# Substitutions in a nanobody against Na(+)-translocating NADH-quinone reductase subunit B

The target is Na(+)-translocating NADH-quinone reductase subunit B from Vibrio, or possibly one domain of it.

Target sequence: MELLIESLEGDIYLAYQVQGTHKAPLRDQHNNPRTFRSLEQVREHCSGENYQSASLLQATAYDEMCGFGESERNATVMNLNWF

Starting nanobody, numbered sequentially rather than by an antibody scheme: QVQLQESGGGLVQTGGSLRLSCKASGRNFVPVIVAWSRQAPGKQREFVASINDLTGGTYYSGSVKGRFTVSRDNAKETVYLQMNDLKPEDSAVYYCAALVVIFSGGSASRALYWGRGTQVTVSS

Computed backbone of the complex, before any changes:
Amino acid sequence: MELLIESLEGDIYLAYQVQGTHKAPLRDQHNNPRTFRSLEQVREHCSGENYQSASLLQATAYDEMCGFGESERNATVMNLNWF
Amino acid sequence: QVQLQESGGGLVQTGGSLRLSCKASGRNFVPVIVAWSRQAPGKQREFVASINDLTGGTYYSGSVKGRFTVSRDNAKETVYLQMNDLKPEDSAVYYCAALVVIFSGGSASRALYWGRGTQVTVSS
């Protein structure tokens, strides 16, 4: 099971559990996608789970990638080495 | 590996509709952005529409905004392009492309894949 973290504007993060080709957001007690305010908050929330890796997808290029064939700038994936 | 397969192309009359499908298959990957592009004979490939597969955000070129809708069905791992009010100038080969994250050996990387395309022909 892999942990994928997406950074959003305003220092907000979403976290996803990935198994094979299936992805699911971590959710709050109201079944909404849970937001986190830091990578450390995500790490603490996910400690004690059986993740094989944690990766950060930086979304700073998403607005620039709206024209997919028009931009060489793509989302960046960073391995966090938490596990 | 990831493979993309487009379907749903064909011949349609002006003012008609078609729905294209793009299905991604493979192991240990997740799509991030799926986009549709098109290329008419003698012209450069142009962006049509895209969807952020994580957030659901959508983007459209000006030439198709209001007529085309990109969407996804996560249960079927399929992205659709609904094309309404088709015009002869929409005739082209339509390509699906996907920016994905691939997980291997305890790490992740990004990769870009293209489908082989599907022909859309709009007759007057």

Every structure and every effect of a substitution described here is computed, not measured.

1. Is predicted binding to the target enhanced by making T55N and V101I in the starting nanobody? Result: Yes, enhanced. In CDR2, Thr55 only grazes the target's Glu6, whereas the longer Asn55 forms a hydrogen bond with it. In CDR3, Ile101 turns a marginal contact with target Val77 into real packing, and binder Leu54 also picks up target Leu4. Either substitution could account for the gain. Both enter the template, the best design so far, on which each new variant is built.

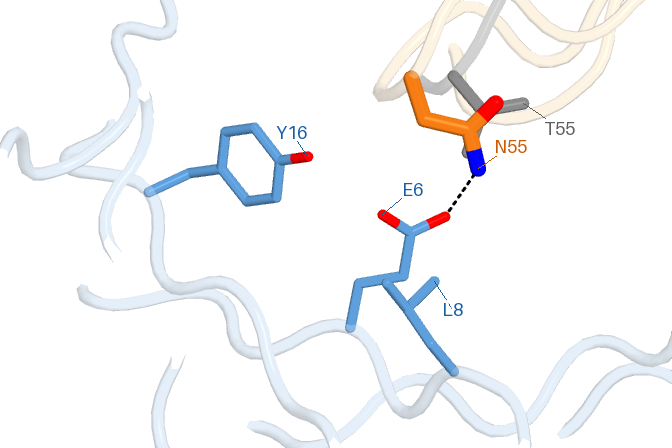
T55N beside target Glu6, Leu8 and Tyr16, with the old side chain in gray, the new one in orange and target residues in blue. Each close-up shows one of several predicted models, with close polar atoms joined by dashes; the description keeps to bonds found in a majority of the models.

2. True or false: the F103E variant is predicted to bind less tightly than the template. Result: True, it is expected to bind less tightly. Phe103 in CDR3 rests against target Glu2 and Val18, and with glutamate there the nanobody cannot be placed reliably. Losing the ring and bringing a negative charge toward Glu2 may both contribute.

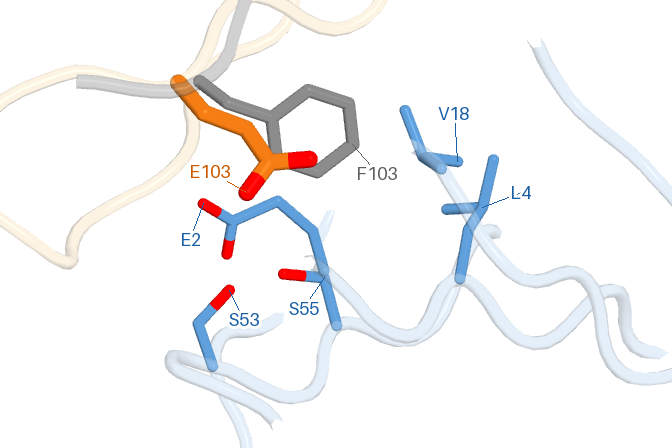
F103E, laid onto the template's pose, with target Glu2, Leu4 and Val18.

3. Pick the word for the L99F variant's predicted binding: stronger or weaker? Result: Weaker. Leu99 in CDR3 lies against target Phe68 and Ala75. Phenylalanine meets target Met65 instead, while binder Val32 gains a contact with target Tyr62. Although both side chains are hydrophobic, the smaller leucine seems to fit this spot better, and it stays.

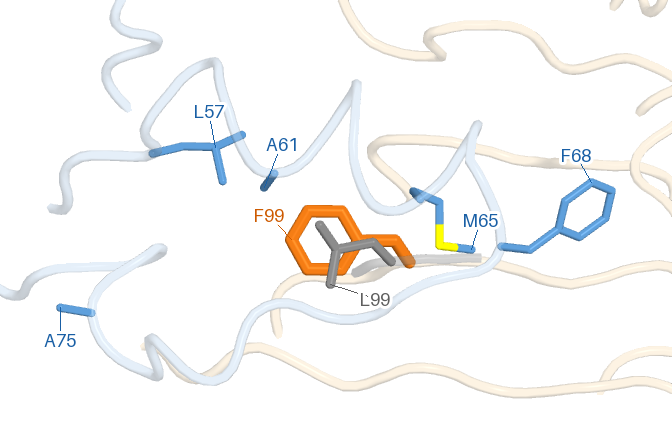
L99F among target Leu57, Met65, Phe68 and Ala75.

4. Does pairing N28H with F103T weaken predicted binding? Result: Yes, greatly. In the template, Asn28 of CDR1 just brushes target Gly20 and Thr21, while Phe103 covers target Glu2 and Val18. The variant has no dependable pose to inspect. Given variant 2, loss of the ring is the likelier cause, but a cost from His28 cannot be excluded. Neither substitution is kept.

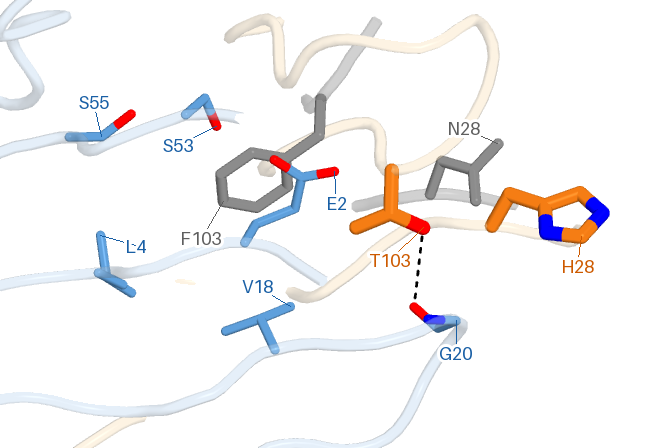
F103T and N28H with target Glu2, Leu4, Val18 and Gly20.

5. How does the R110P variant compare with the template? Result: It is predicted to outperform the template. Arg110 in CDR3 leans on target Ala75 and hydrogen-bonds to its backbone. Proline settles against target Val77 instead, and framework Trp114 gains target Phe68. Binder Arg72 no longer sits near the like-charged target Lys23, although binder Glu77 loses its hydrogen bond to target Thr21 and Ile101 leaves target Val77. Proline restricts the backbone and may favor a loop shape that packs better overall. R110P joins the template.

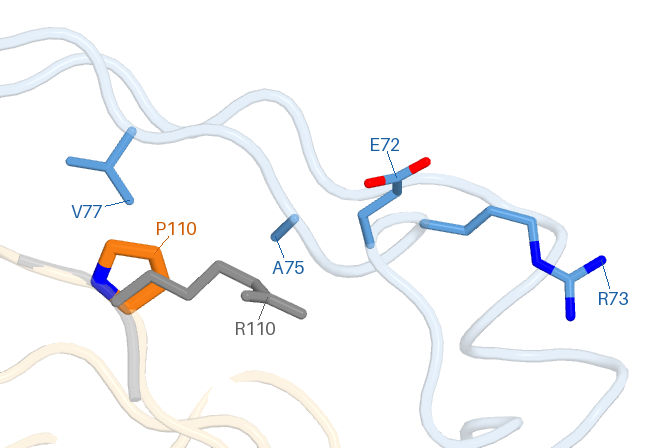
R110P near target Glu72, Arg73, Ala75 and Val77.

6. Suppose someone swaps in F29N and L54Y. Would that be an upgrade for binding? Result: No, a large predicted downgrade. Phe29 in CDR1 rests on target Thr21, and Leu54 in CDR2 nestles among target Leu4, Glu6, Tyr16 and Lys23. No trustworthy pose emerges for the variant. Asparagine may offer too little nonpolar surface, or tyrosine may be too bulky, but the two effects cannot be separated. The template stands.

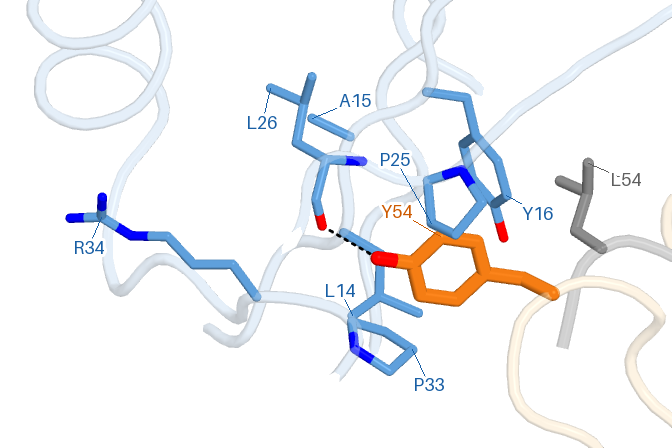
L54Y with nearby target residues, including Leu14, Tyr16 and Pro25.

7. Is modelled binding enhanced by the V32A substitution? Result: Yes, enhanced. Val32 in CDR1 presses on target Leu57, which alanine hardly reaches. Elsewhere, binder Asp53 adds a backbone hydrogen bond to target Lys23 and Ile101 finds target Leu4, though binder Arg72 is again close to Lys23. The smaller side chain may let the neighboring loops settle more favorably, repaying the contact it gives up. V32A is carried forward.

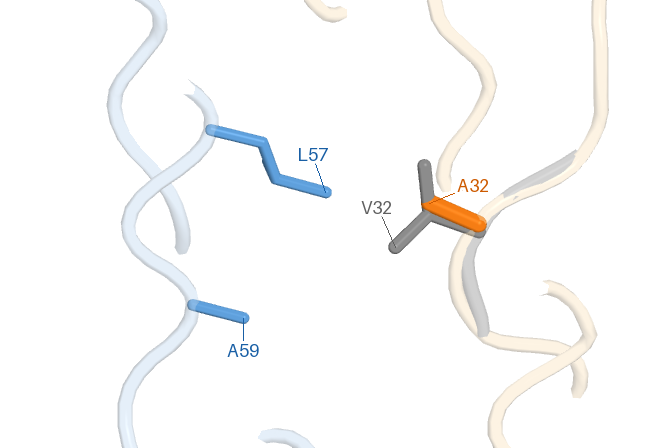
V32A beside target Leu57 and Ala59.

8. True or false: a variant with V30I and A97I is expected to bind less tightly than the template. Result: True, its computed binding is weaker. In CDR1, Ile30 touches the same target residues as valine: Val18, Thr21 and Lys23. In CDR3, Ile97 keeps target Phe68 and, along with binder Leu112, gains Met65. However, binder Ile33, Phe47 and Leu99 lose target Glu64, Met65 and Phe68, respectively. Added bulk at one or both sites may displace existing packing, and the pair is dropped.

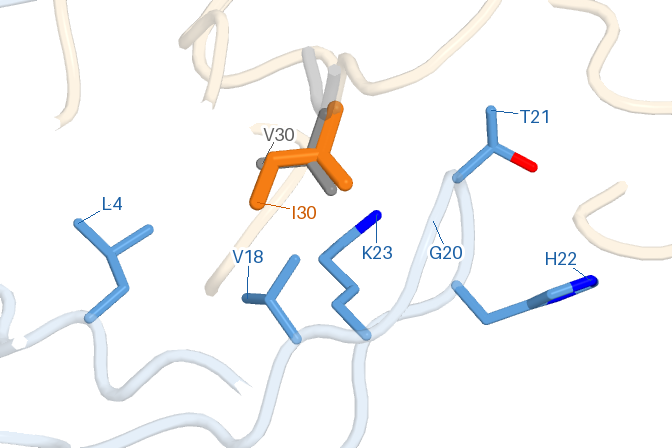
V30I among target Val18, Gly20, Thr21 and Lys23.

9. Stronger or weaker: which describes predicted binding with F29L? Result: Weaker, by a wide margin. Phe29 lies against target Thr21, but leucine scarcely touches it. Binder Val30 loses Thr21 too, and Ile33 and Phe47 part from target Glu64 and Met65. A new contact between binder Leu99 and target Thr76 does not compensate. The aromatic ring may help position CDR1 in a way that leucine cannot, so hydrophobicity alone appears insufficient.

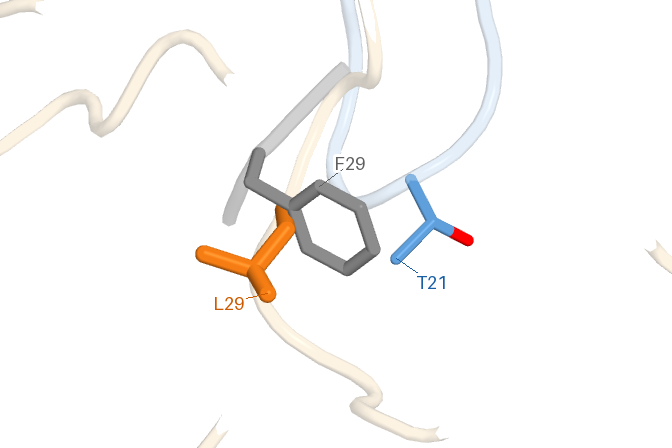
F29L beside target Thr21.

10. Does Y59L weaken modelled binding? Result: Yes, it does. Tyr59 in CDR2 spans target Glu64 and Met65, whereas leucine only skims Cys66. Binder Ile33 and Phe47 also lose Glu64 and Met65. Ile33 and Asn52 gain target Tyr62, and binder Arg72 moves clear of target Lys23, but these changes fall short. Tyrosine's broad ring probably supports packing along this target helix, and the template retains it.

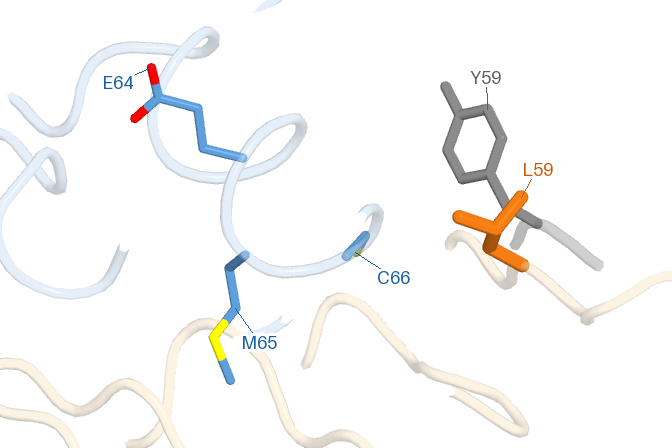
Y59L with target Glu64, Met65 and Cys66.

11. How does G26L affect this binder compared with the template? Result: The variant is predicted to underperform it badly. Gly26 in CDR1 makes only glancing contact with target Thr21, and leucine finds no stable partner. Even so, binder Phe29, Ile33 and Phe47 lose target Thr21, Glu64 and Met65, respectively. Direct contacts at position 26 do not explain so large a drop. Glycine may permit a backbone shape that the loop needs.

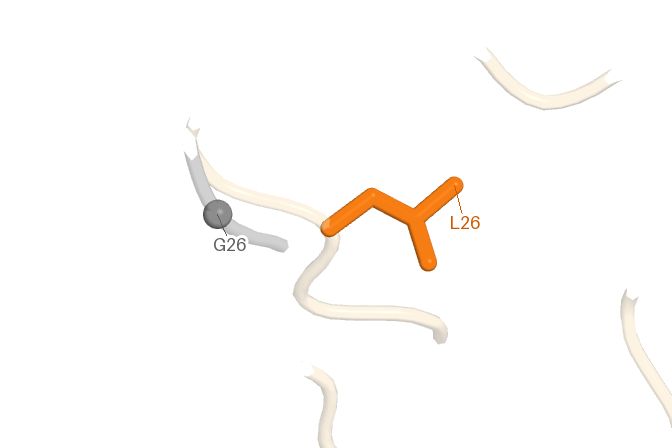
G26L, with no target residue close enough to be drawn.

12. Suppose S50Y goes into the template. Would binding get an upgrade? Result: No, the prediction is a downgrade. Ser50 in CDR2 hydrogen-bonds to the backbone of target Glu64. Tyrosine trades that bond for packing against target Tyr62 and Cys66, while binder Ile33, Phe47 and Leu99 lose target Glu64, Met65 and Phe68. A small polar side chain seems to let this helix sit snugly, so Ser50 looks the better fit and remains.

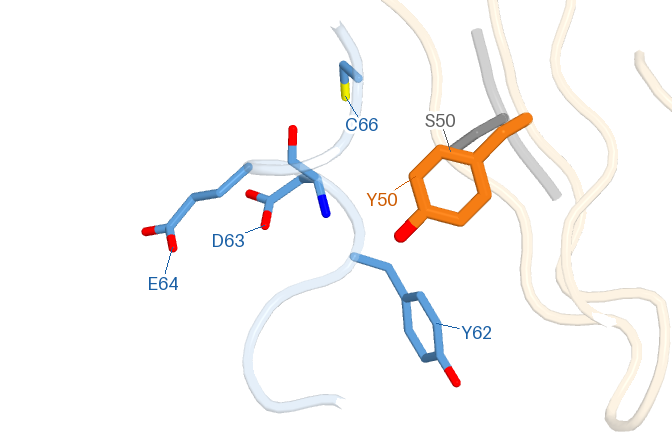
S50Y near target Tyr62, Asp63, Glu64 and Cys66.

13. Does the D53G variant show enhanced binding in the predictions? Result: No, sharply diminished. Asp53 in CDR2 holds target Lys23 through both a salt bridge and a backbone hydrogen bond, and glycine keeps neither. Binder Val30, Ile33 and Ile101 also lose target Thr21, Glu64 and Leu4. Removing the charge, and perhaps loosening the loop, appears to release an important anchor.

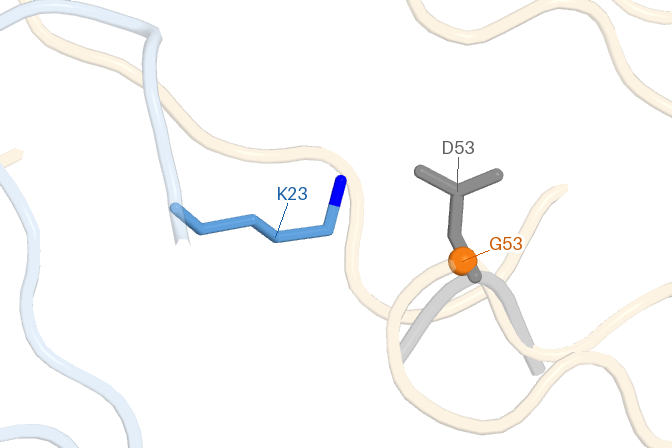
D53G beside target Lys23.

14. True or false: L112A lowers predicted affinity relative to the template. Result: True, predicted affinity falls. Leu112 in CDR3 is one of several side chains surrounding target Phe68. Alanine gives up that contact and makes a backbone hydrogen bond to target Glu72, while binder Ile101 loses target Leu4. The new bond is apparently worth less than the lost hydrophobic packing. Leu112 is retained.

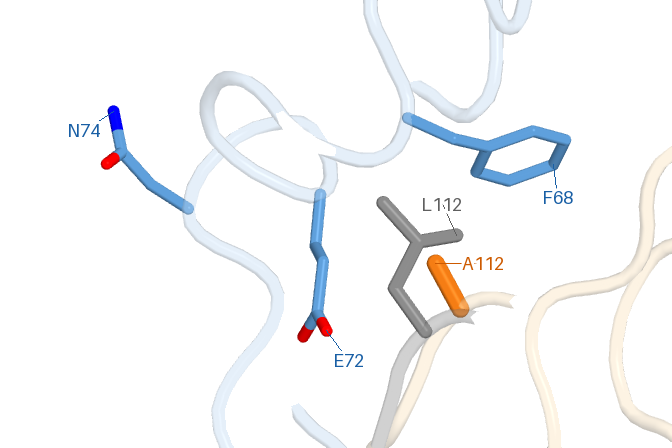
L112A with target Phe68, Glu72 and Asn74.

15. Which word fits the D53N variant's expected binding: stronger or weaker? Result: Weaker. Asparagine is close to aspartate in size and keeps the backbone hydrogen bond to target Lys23, but being neutral it cannot form the salt bridge. Binder Val30 and Ile101 also lose target Thr21 and Leu4. This suggests that the charge itself matters, while the surviving bond may explain why the drop is milder than with glycine. Asp53 stays.

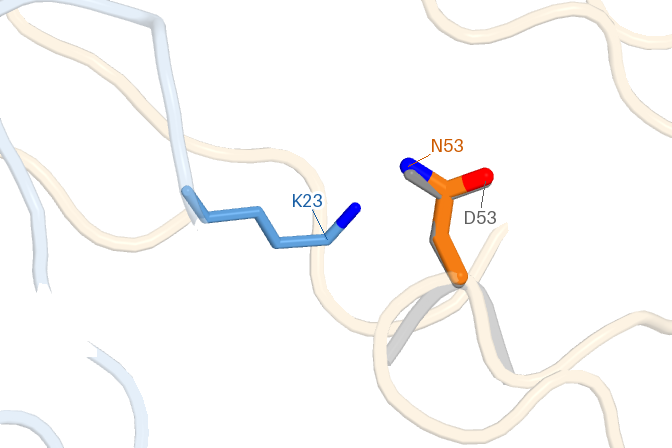
D53N beside target Lys23.

16. Does F103V weaken computed binding? Result: Yes, severely. In the current template, Phe103 covers target Glu2, Leu4 and Val18. With valine, the nanobody's placement is too uncertain to read contacts from. Valine is nonpolar but probably too short to span this patch. The results with glutamate and threonine are likewise consistent with a need for the large ring.

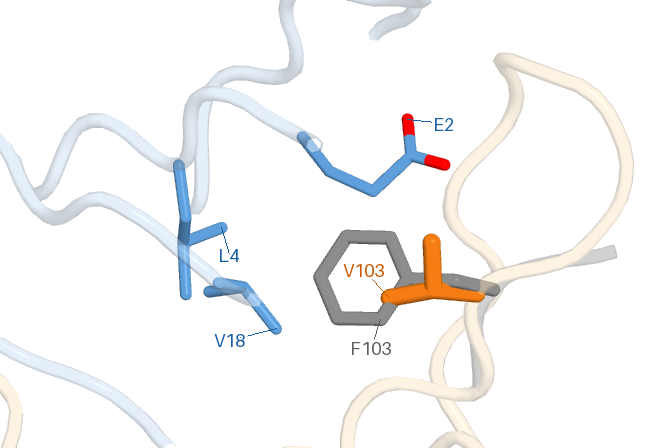
F103V, laid onto the template's pose, with target Glu2, Leu4 and Val18.

The best design overall is variant 7, which carries V32A, T55N, V101I and R110P. Its predicted binding is far better than that of the starting nanobody, although confidence in the modelled interface is only moderate.

Final sequence: QVQLQESGGGLVQTGGSLRLSCKASGRNFVPAIVAWSRQAPGKQREFVASINDLNGGTYYSGSVKGRFTVSRDNAKETVYLQMNDLKPEDSAVYYCAALVIIFSGGSASPALYWGRGTQVTVSS

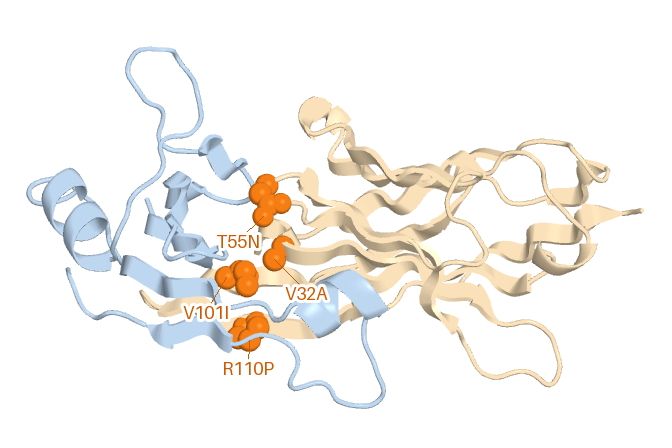
The whole final complex, with the target in pale blue, the binder in pale orange and side chains that differ from the start as orange spheres.

On the target's strands, the predictions favor a large aromatic residue at binder position 103, over Glu2, Leu4 and Val18, and a negatively charged aspartate at 53, facing Lys23. Nearby, the best design has Leu54 and Ile101 against target Leu4, and Asn55 bonded to target Glu6, though none of these three is tested alone. Beside target Thr21, CDR1 fares best with the ring of Phe29 and with glycine at 26.

Along the target's Glu64 and Met65, the favored binder residues are a small hydrogen-bonding Ser50 and an aromatic Tyr59, supported by Ile33 and Phe47. Target Phe68 is best served by a nonpolar surround of Ile33, Ala35, Ala97, Leu99, Leu112 and Trp114. The predictions also prefer a small alanine at binder position 32 and proline at 110. They argue against neutralizing position 53, replacing the rings at 29, 59 or 103 with smaller side chains, trimming Leu112, and adding bulk at 26, 50 or 99.